# Antibody Fv variants against a bacterial drug:proton antiporter

Target sequence, possibly a single domain: MSQHPEITVRQIASDDELSACLDIRRVVFIDEQGVSEVEEMDGKEHICDHLIALDGDEAVATSRLNWLDGTKLKIQRVAVLKPYRGSGIGLKMIREAIRIGSERPGIGMVILEAQVSAIGFYEKIGFVAEGPVFMDAGIEHRLMTLPLD

Starting Fv, numbered sequentially along each chain: VH: DVQLQESGPSLVKPSQTLSLTCSVTGDSISNDYWSWIRKFPGNRLEYMGYVQSPRNIYYNPSLKSRISITRDTSKNQYYLDLNSVTTEDTATYYCANLSKNYWGQGTLVTVSA VL: DIVLTQSPATLSVTPGNSVSLSCRASQSVHDFVHWYQQKSHESPRLLIKFAKYLLSGIPSRFSGSGSGTDFTLSINSVETEDFGMYFCQQLTLKSITFGGGTKLEIK

Predicted complex (target, then binder):
Amino acid sequence: MSQHPEITVRQIASDDELSACLDIRRVVFIDEQGVSEVEEMDGKEHICDHLIALDGDEAVATSRLNWLDGTKLKIQRVAVLKPYRGSGIGLKMIREAIRIGSERPGIGMVILEAQVSAIGFYEKIGFVAEGPVFMDAGIEHRLMTLPLD
Amino acid sequence: DVQLQESGPSLVKPSQTLSLTCSVTGDSISNDYWSWIRKFPGNRLEYMGYVQSPRNIYYNPSLKSRISITRDTSKNQYYLDLNSVTTEDTATYYCANLSKNYWGQGTLVTVSA
Amino acid sequence: DIVLTQSPATLSVTPGNSVSLSCRASQSVHDFVHWYQQKSHESPRLLIKFAKYLLSGIPSRFSGSGSGTDFTLSINSVETEDFGMYFCQQLTLKSITFGGGTKLEIK
């Protein structure tokens, strides 16, 4: 098929783009993983920042950027549509989140709660798994951290 | 069980500052979004704003020149200050966490000479 | 500014009958509308997120629909505990606002 030409990753700029990001989360977390709508959509969607990955004008991946206590960036809700998995888009999004976090004054750490199956992916980027396995929405997770200089 | 409780004066004179406290028990106010909402005598609701941290605050634009929402995590409290009140600020004031659907019982504040 | 217009302002109904409450946005808000109920002498409570998703513990006689500019809250077979005020709320990147409310009262 068609190749994946340049994928653009950036922060959303409109409610149209937020809606597209939430639709991707519904496909990945609700339809595929069985998370309920009310657990997935926790009421923070309009107050957090969001990344969108675009193939041309089509949204294909997203993540949510949650700023904690002015000191940490929590990356949440990382979702890549199935046809685009394994193509480096996830890596590109996480690197963009780290860049944004490192440029914001007062942020000394990036954190995330990785599904156990994704720990290796984040370790290759430089995250360190900490603490025990825990359940979130019926799926096993671990806390992972990346200090910023 | 999580409880939110508003406290402060029930009567404030025009031109003064209305100051309210929300005390939260059963949950930490850190790393979450805490709101003030008011209900006017005609049953109209107004979303006033939220605080998450000193760098993550929202104020309703119609109130932006007069409103301040702050927090004290050591007391597990957050606060509303509304400056230069008029009789049109008479309302029941609620503290709330909208994402978790927690609400205080509300406190009626009357602005009268 | 996004204005939410709720109609009717007051709706009188005999328990057992069904009703629909309207919320119209002055511009598209996608499905970014929530619905709240406030009974007499109680605090508001959230019923529905994102136009149609019912919160846990809310009776199934409540439902929501719509997107863009037109939204509806429906109550199938109204019960006496349902009387009170109903508010829609929009959340966009620019602002958070409530509609003017609909009072549901016994006929």

All structures and binding effects here are computed rather than measured, and may be mistaken.

## VL p.Phe32Leu/p.Tyr53Lys/p.Leu91Gln

Is VL p.Phe32Leu/p.Tyr53Lys/p.Leu91Gln predicted to bind more strongly than the template, meaning the best design so far?

Result: No, predicted binding weakens sharply. In the starting template, VL Phe32 (CDR-L1) lies against the target's Asp15–Leu22 helix, VL Tyr53 (CDR-L2) against target Glu37, and VL Leu91 (CDR-L3) against target His46. The variant has no reliable pose, so lost packing is only a plausible cause.

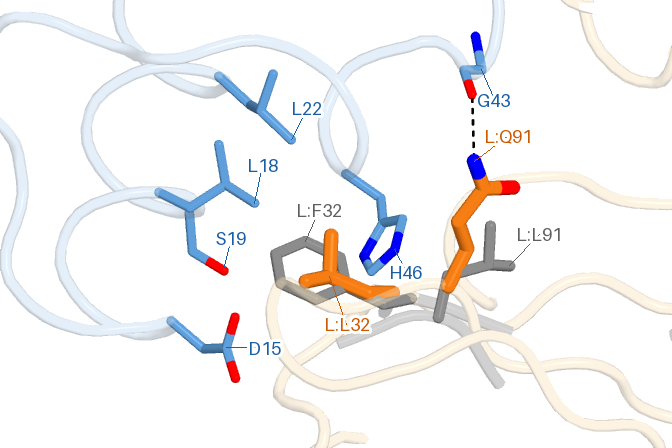
VL p.Phe32Leu/p.Leu91Gln near target Leu18, Leu22 and His46, with old side chains gray, new ones orange and target residues blue. Only one of the repeated predictions is pictured each time, with dashes for its possible hydrogen bonds; the description keeps to bonds found in a majority of the models.

## VH p.Tyr50Arg/p.Arg55Ser/VL p.Leu93Gln

Could you assess whether VH p.Tyr50Arg/p.Arg55Ser/VL p.Leu93Gln makes a better or worse predicted binder?

Result: A much worse one. In the template's CDR-H2, VH Tyr50 covers target Ile47 and VH Arg55 hydrogen-bonds to the target Pro105 backbone. VL Leu93 rests on target Ser14 and Asp15. The variant cannot be placed confidently, leaving the cause unresolved.

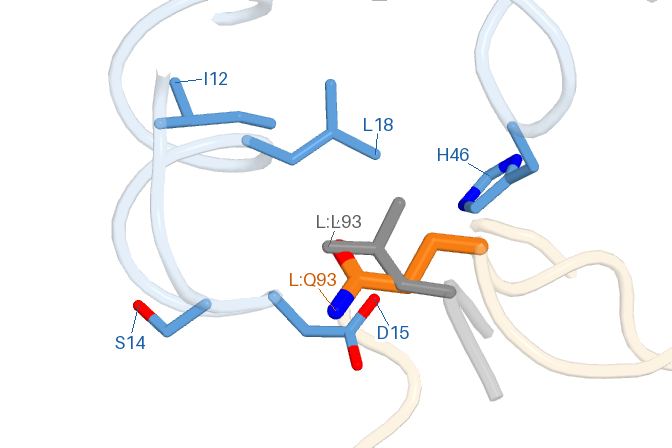
VL p.Leu93Gln, overlaid on the template's pose, near target Ser14 and Asp15.

## VH p.Arg55Glu/p.Leu98Glu/p.Lys100Glu

Is the VH p.Arg55Glu/p.Leu98Glu/p.Lys100Glu variant expected to keep, gain or lose binding?

Result: Likely to gain binding; it becomes the template. In CDR-H3, VH Lys100 had no lasting contact, whereas Glu100 forms a salt bridge with target Lys44. VH Glu55 gives up the Pro105 bond and only grazes target Arg104, while VH Glu98 makes no stable contact. Charge pairing probably helps, though no swap is tested alone.

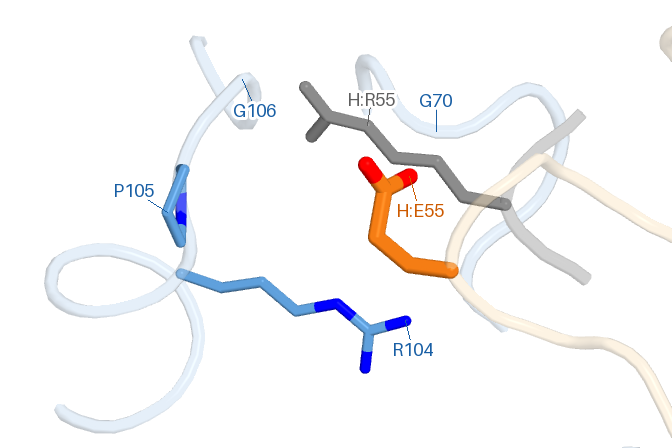
VH p.Arg55Glu near target Arg104 and Pro105.

## VL p.Leu91Arg/p.Leu93Val

For VL p.Leu91Arg/p.Leu93Val, which way does predicted binding move?

Result: No real change; the template stays. VL Arg91 still touches target His46, trading a backbone hydrogen bond there for a bond to the target Gly43 backbone. VL Val93 loses target Ser14 but holds Asp15, so the main contacts survive.

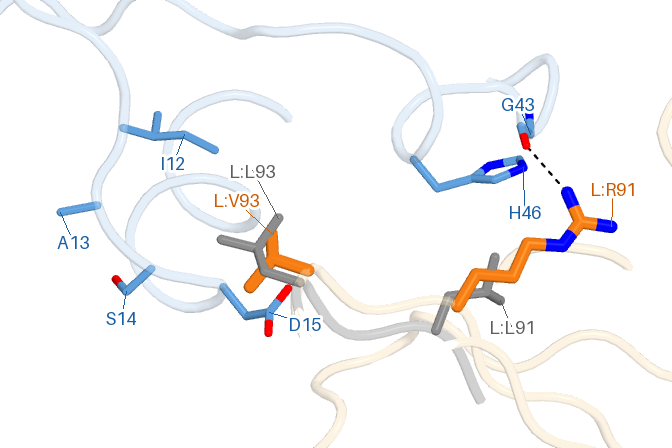
VL p.Leu91Arg/p.Leu93Val near target Asp15, Gly43 and His46.

## VH p.Tyr50Gly/p.Glu55His/VL p.Leu91Tyr

Does VH p.Tyr50Gly/p.Glu55His/VL p.Leu91Tyr bring stronger predicted binding?

Result: No, it weakens greatly. Glycine removes VH Tyr50's contact with target Ile47 and its hydrogen bond to the target His46 backbone. VH His55 regains the Pro105 bond and VL Tyr91 keeps His46, so the missing ring is the leading suspect.

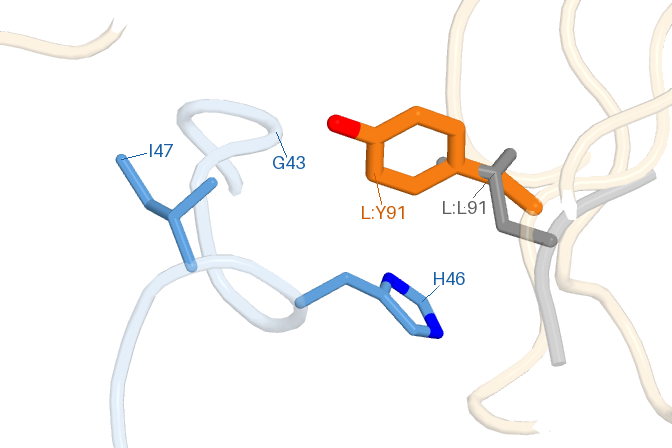
VL p.Leu91Tyr near target His46 and Ile47.

## VH p.Ser99Ala/p.Asn101Asp

Would you judge VH p.Ser99Ala/p.Asn101Asp a better or worse binder in the model?

Result: A better one, and the new template. VH Ala99 sits against target Gly43 and Lys44 as serine did, and neither residue at VH 101 makes a lasting contact. The contacts do not explain the gain, though extra negative charge may suit target Lys44.

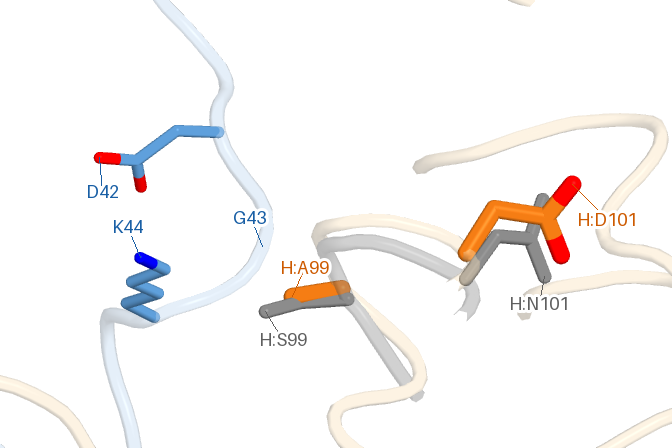
VH p.Ser99Ala/p.Asn101Asp near target Gly43 and Lys44.

## VH p.Ser30Lys/VL p.Phe50Tyr

Should we expect VH p.Ser30Lys/VL p.Phe50Tyr to keep, gain or lose binding?

Result: Likely to keep it; the template stays. VH position 30, in CDR-H1, only brushes target Leu68 and Asp69 either way. VL Tyr50 loses target Leu22, but its ring still meets Met41 and Gly43, which apparently suffices.

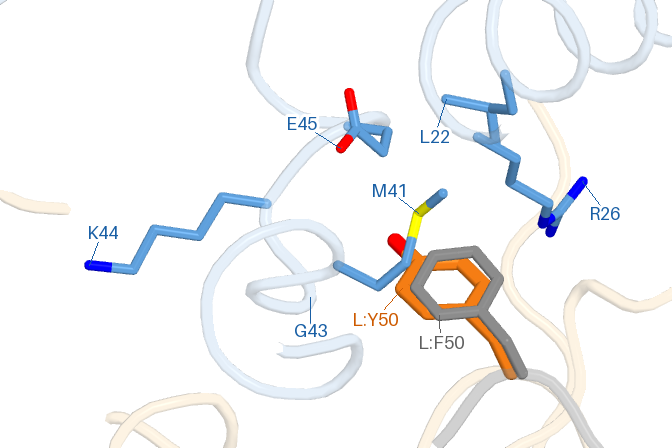
VL p.Phe50Tyr near target Leu22, Met41 and Gly43.

## VH p.Tyr50Phe/VL p.Asp31His/p.Leu54Arg

In which direction does VH p.Tyr50Phe/VL p.Asp31His/p.Leu54Arg shift computed binding?

Result: Steeply downward. Lacking the hydroxyl, VH Phe50 keeps target Ile47 but loses His46. VL His31 gives up aspartate's salt bridge to target Arg26, and VL Lys52 now sits near that like charge. VL position 54 remains peripheral. Either lost polar bond could matter.

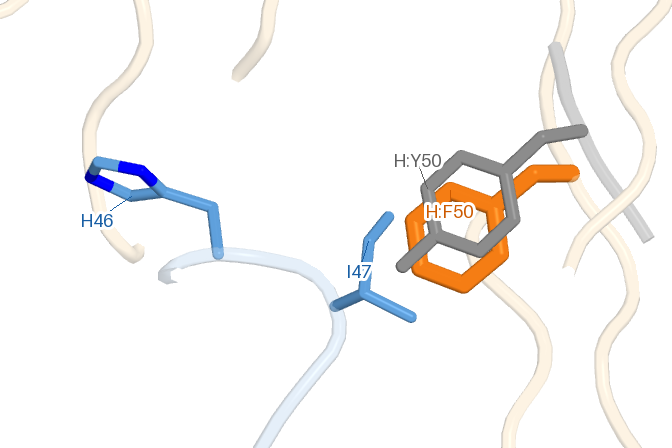
VH p.Tyr50Phe near target His46 and Ile47.

## VH p.Ser53Gly/VL p.Lys49Tyr/p.Leu91Trp

Does VH p.Ser53Gly/VL p.Lys49Tyr/p.Leu91Trp strengthen predicted binding?

Result: No, it falls substantially. VH Gly53 loses target Asp69. In the framework, VL Tyr49 keeps lysine's hydrogen bond to the target Met41 backbone but drops the one to Val38. VL Trp91 adds contact with target Ile47, yet VH Gln52 releases target Asn66 and Leu68. The bulkier rings may disturb the fit.

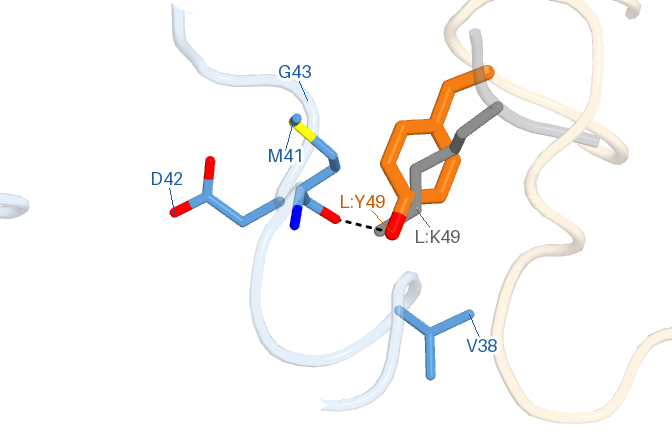
VL p.Lys49Tyr near target Val38, Met41 and Asp42.

## VH p.Ser30Asp/p.Tyr50Lys/VL p.Phe50Tyr

Could you say whether VH p.Ser30Asp/p.Tyr50Lys/VL p.Phe50Tyr yields a better or worse predicted binder?

Result: A far worse one. VH Lys50 reaches target Ile47 but loses His46, and CDR-H3 loosens around target Lys44. VH Asp30 meets the like-charged target Asp69. VL Tyr50 again loses target Leu22, which was tolerated earlier, so suspicion falls on the VH swaps.

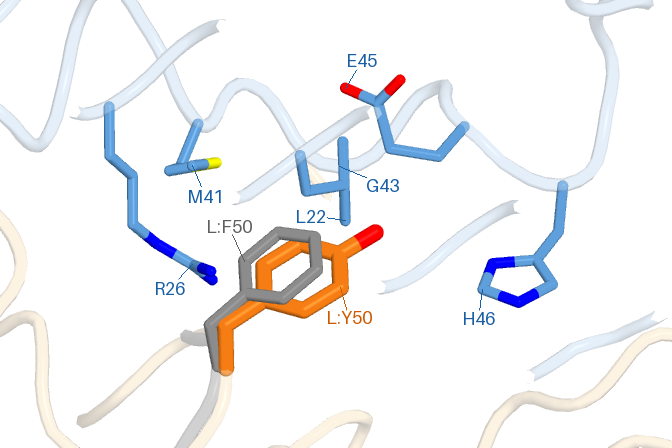
VL p.Phe50Tyr near target Leu22, Met41 and Gly43.

## VH p.Glu100Arg/p.Asp101Asn

Is VH p.Glu100Arg/p.Asp101Asn expected to keep, gain or lose binding?

Result: Likely to lose much of it. VH Arg100 abandons the salt bridge to target Lys44, which also slips from VH Tyr33 and Ala99. VH Asn101 makes no stable contact. Both swaps make CDR-H3 more positive, supporting the idea that Lys44 favors acidic partners.

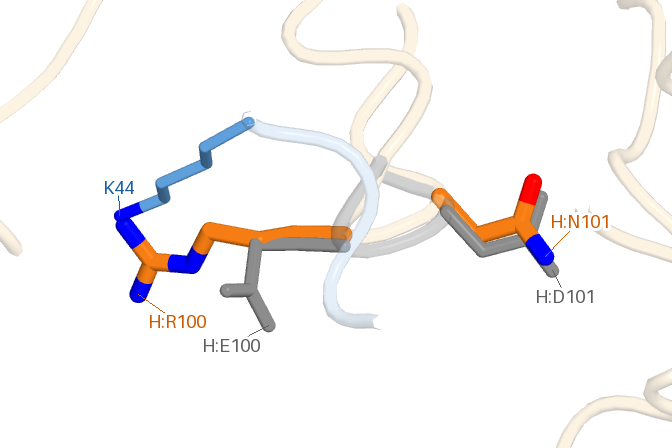
VH p.Glu100Arg/p.Asp101Asn near target Lys44.

## VH p.Tyr33Ile/p.Tyr50Leu/p.Ala99Asn

For VH p.Tyr33Ile/p.Tyr50Leu/p.Ala99Asn, where does modelled binding go?

Result: Far downward. In the template, VH Tyr33, Tyr50 and Ala99 together cover the target's Gly43–Ile47 stretch. Aliphatic side chains may be poor substitutes for the rings, but without a trustworthy pose this remains conjecture.

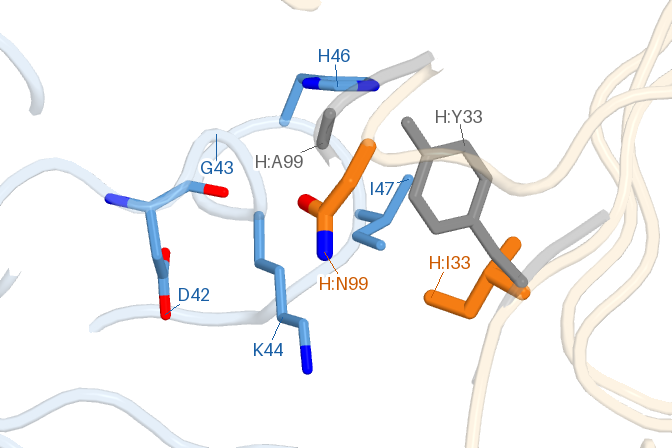
VH p.Tyr33Ile/p.Ala99Asn near target Gly43, Lys44 and Ile47.

## VH p.Tyr33Phe/VL p.Leu93Gly

Is binding predicted to be stronger with VH p.Tyr33Phe/VL p.Leu93Gly?

Result: No, it is much weaker. VH Phe33 keeps target Lys44 and Ile47 and adds His46. VL Gly93 retains its backbone hydrogen bond to target Asp15 but loses leucine's packing against Ile12, Ser14 and Asp15. Since valine was tolerated, some nonpolar bulk seems useful, although the missing VH hydroxyl could also contribute.

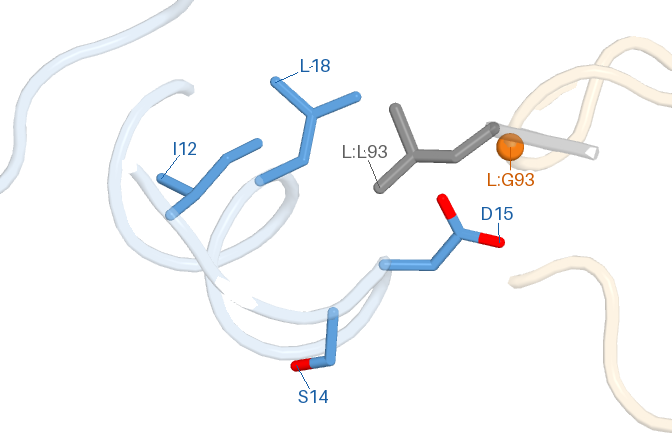
VL p.Leu93Gly near target Ile12, Ser14 and Asp15.

## VH p.Ser53Asp/VL p.Tyr53Trp

Would you rate VH p.Ser53Asp/VL p.Tyr53Trp a better or worse predicted binder?

Result: Neither; it is comparable, and the template stays. VH Asp53 leaves target Asp69 for Gly70 and a salt bridge with Arg104. VL Trp53 hydrogen-bonds to target Glu37 instead of Arg26 and loses Met41. Gains and losses may cancel.

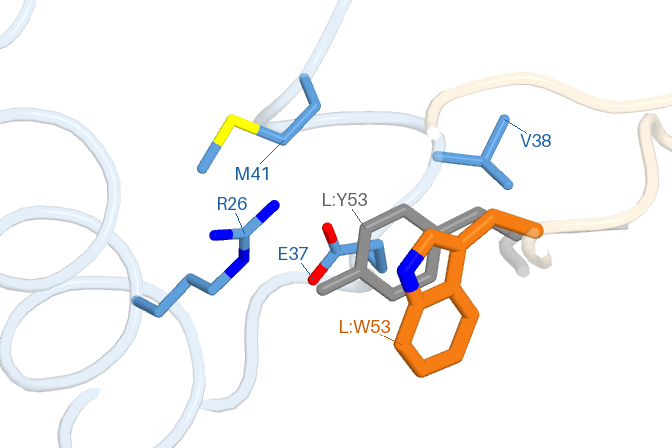
VL p.Tyr53Trp near target Arg26, Glu37 and Met41.

## VH p.Ser53Asn/VL p.Leu91Ile

Do you expect VH p.Ser53Asn/VL p.Leu91Ile to keep, gain or lose binding?

Result: Likely to gain binding; it becomes the template. Serine touched only target Asp69, whereas VH Asn53 also reaches Gly70 and hydrogen-bonds to the Leu68 backbone. VL Ile91 preserves contact with target His46, which VH Tyr33 now touches too. The amide plausibly secures the loop, but the swaps are not tested separately.

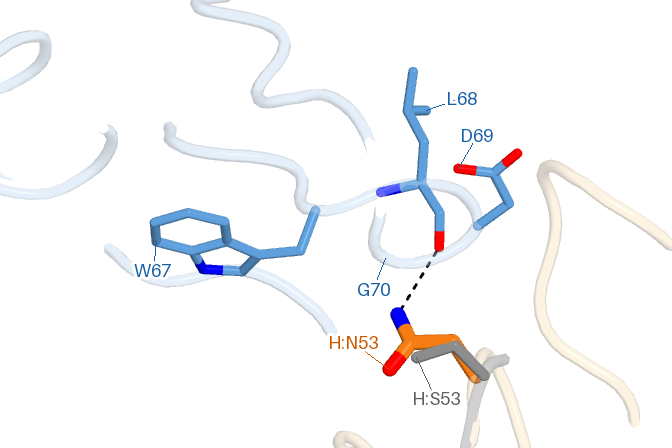
VH p.Ser53Asn near target Leu68, Asp69 and Gly70.

## VL p.Phe32Tyr/p.Phe50Arg

Which way does VL p.Phe32Tyr/p.Phe50Arg move predicted binding?

Result: Strongly downward. VL Tyr32 gains hydrogen bonds to the target backbone at Asp15 and Ser19 but loses Leu22. VL Arg50 keeps target Leu22 and Met41 but not Gly43, and VL Asp31's salt bridge to target Arg26 disappears. Added polarity probably suits this partly greasy patch poorly.

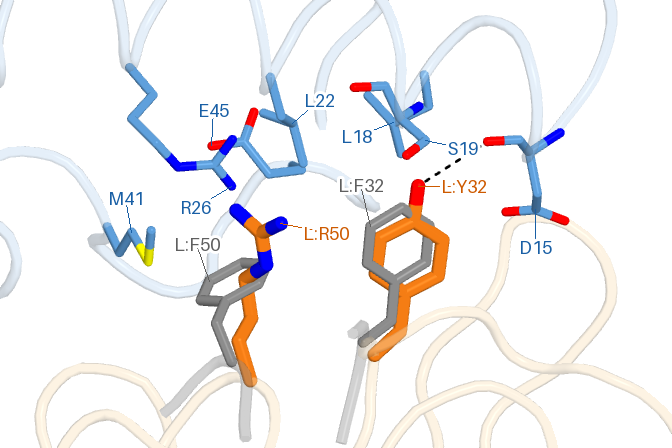
VL p.Phe32Tyr/p.Phe50Arg near target Asp15, Leu22, Arg26 and Met41.

## VH p.Ser30Thr/VL p.Leu54Met

Does VH p.Ser30Thr/VL p.Leu54Met bring stronger predicted binding?

Result: No; it roughly matches the template, which stays. As before the swaps, VH position 30 only skims target Leu68 and Asp69, and VL position 54 only skims target Val38. Conservative changes at the rim seem to matter little.

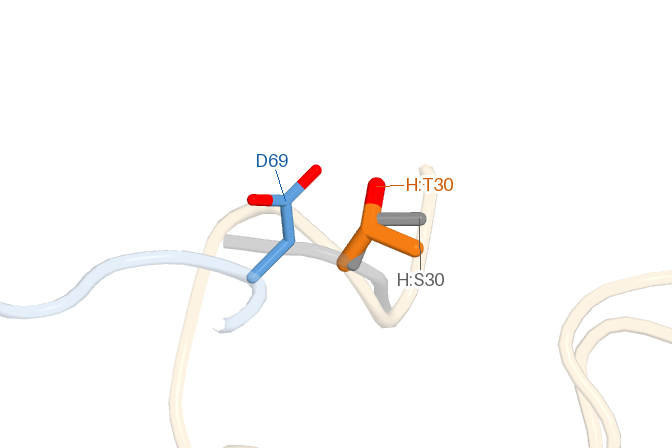
VH p.Ser30Thr near target Asp69.

## What the predictions favor

The best design carries VH p.Ser53Asn/p.Arg55Glu/p.Leu98Glu/p.Ser99Ala/p.Lys100Glu/p.Asn101Asp/VL p.Leu91Ile. It has a confidently modelled interface and far better predicted binding than the starting Fv.

Final sequence: VH: DVQLQESGPSLVKPSQTLSLTCSVTGDSISNDYWSWIRKFPGNRLEYMGYVQNPENIYYNPSLKSRISITRDTSKNQYYLDLNSVTTEDTATYYCANEAEDYWGQGTLVTVSA VL: DIVLTQSPATLSVTPGNSVSLSCRASQSVHDFVHWYQQKSHESPRLLIKFAKYLLSGIPSRFSGSGSGTDFTLSINSVETEDFGMYFCQQITLKSITFGGGTKLEIK

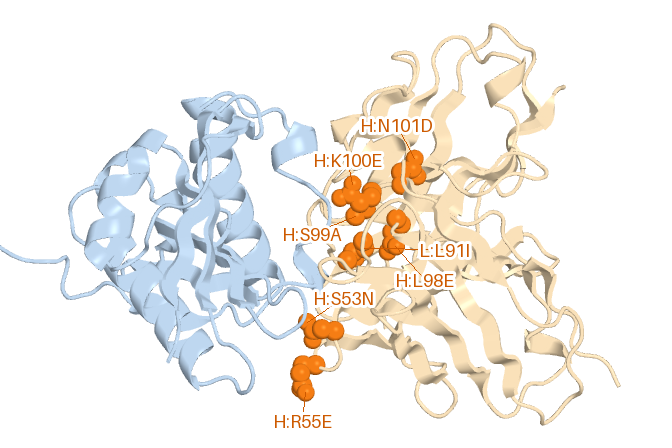
The final complex, with the target pale blue, the binder pale orange and side chains that differ from the start as orange spheres.

Because swaps come in groups, each positional preference is an inference. Around target Lys44, the predictions favor acidic residues, with VH Asp32 and Glu100 forming salt bridges beside a small VH Ala99. Over target His46 and Ile47 they favor tyrosines at VH 33 and 50; every variant replacing either fares far worse. VL 91 suits isoleucine or leucine and tolerates arginine, while the target's Leu68–Gly70 loop suits asparagine at VH 53.

Along the target's helices, the predictions favor phenylalanine at VL 32, an aromatic ring at VL 50, aspartate at VL 31 facing target Arg26, and leucine or valine at VL 93. VL Lys49 is worth keeping for its hydrogen bonds to the target backbone.

They disfavor positive charge at VH 100 or VL 50, large rings at VL 91, and glycine in place of a contacting side chain. The rim positions VH 30 and VL 54 offer no evident gain.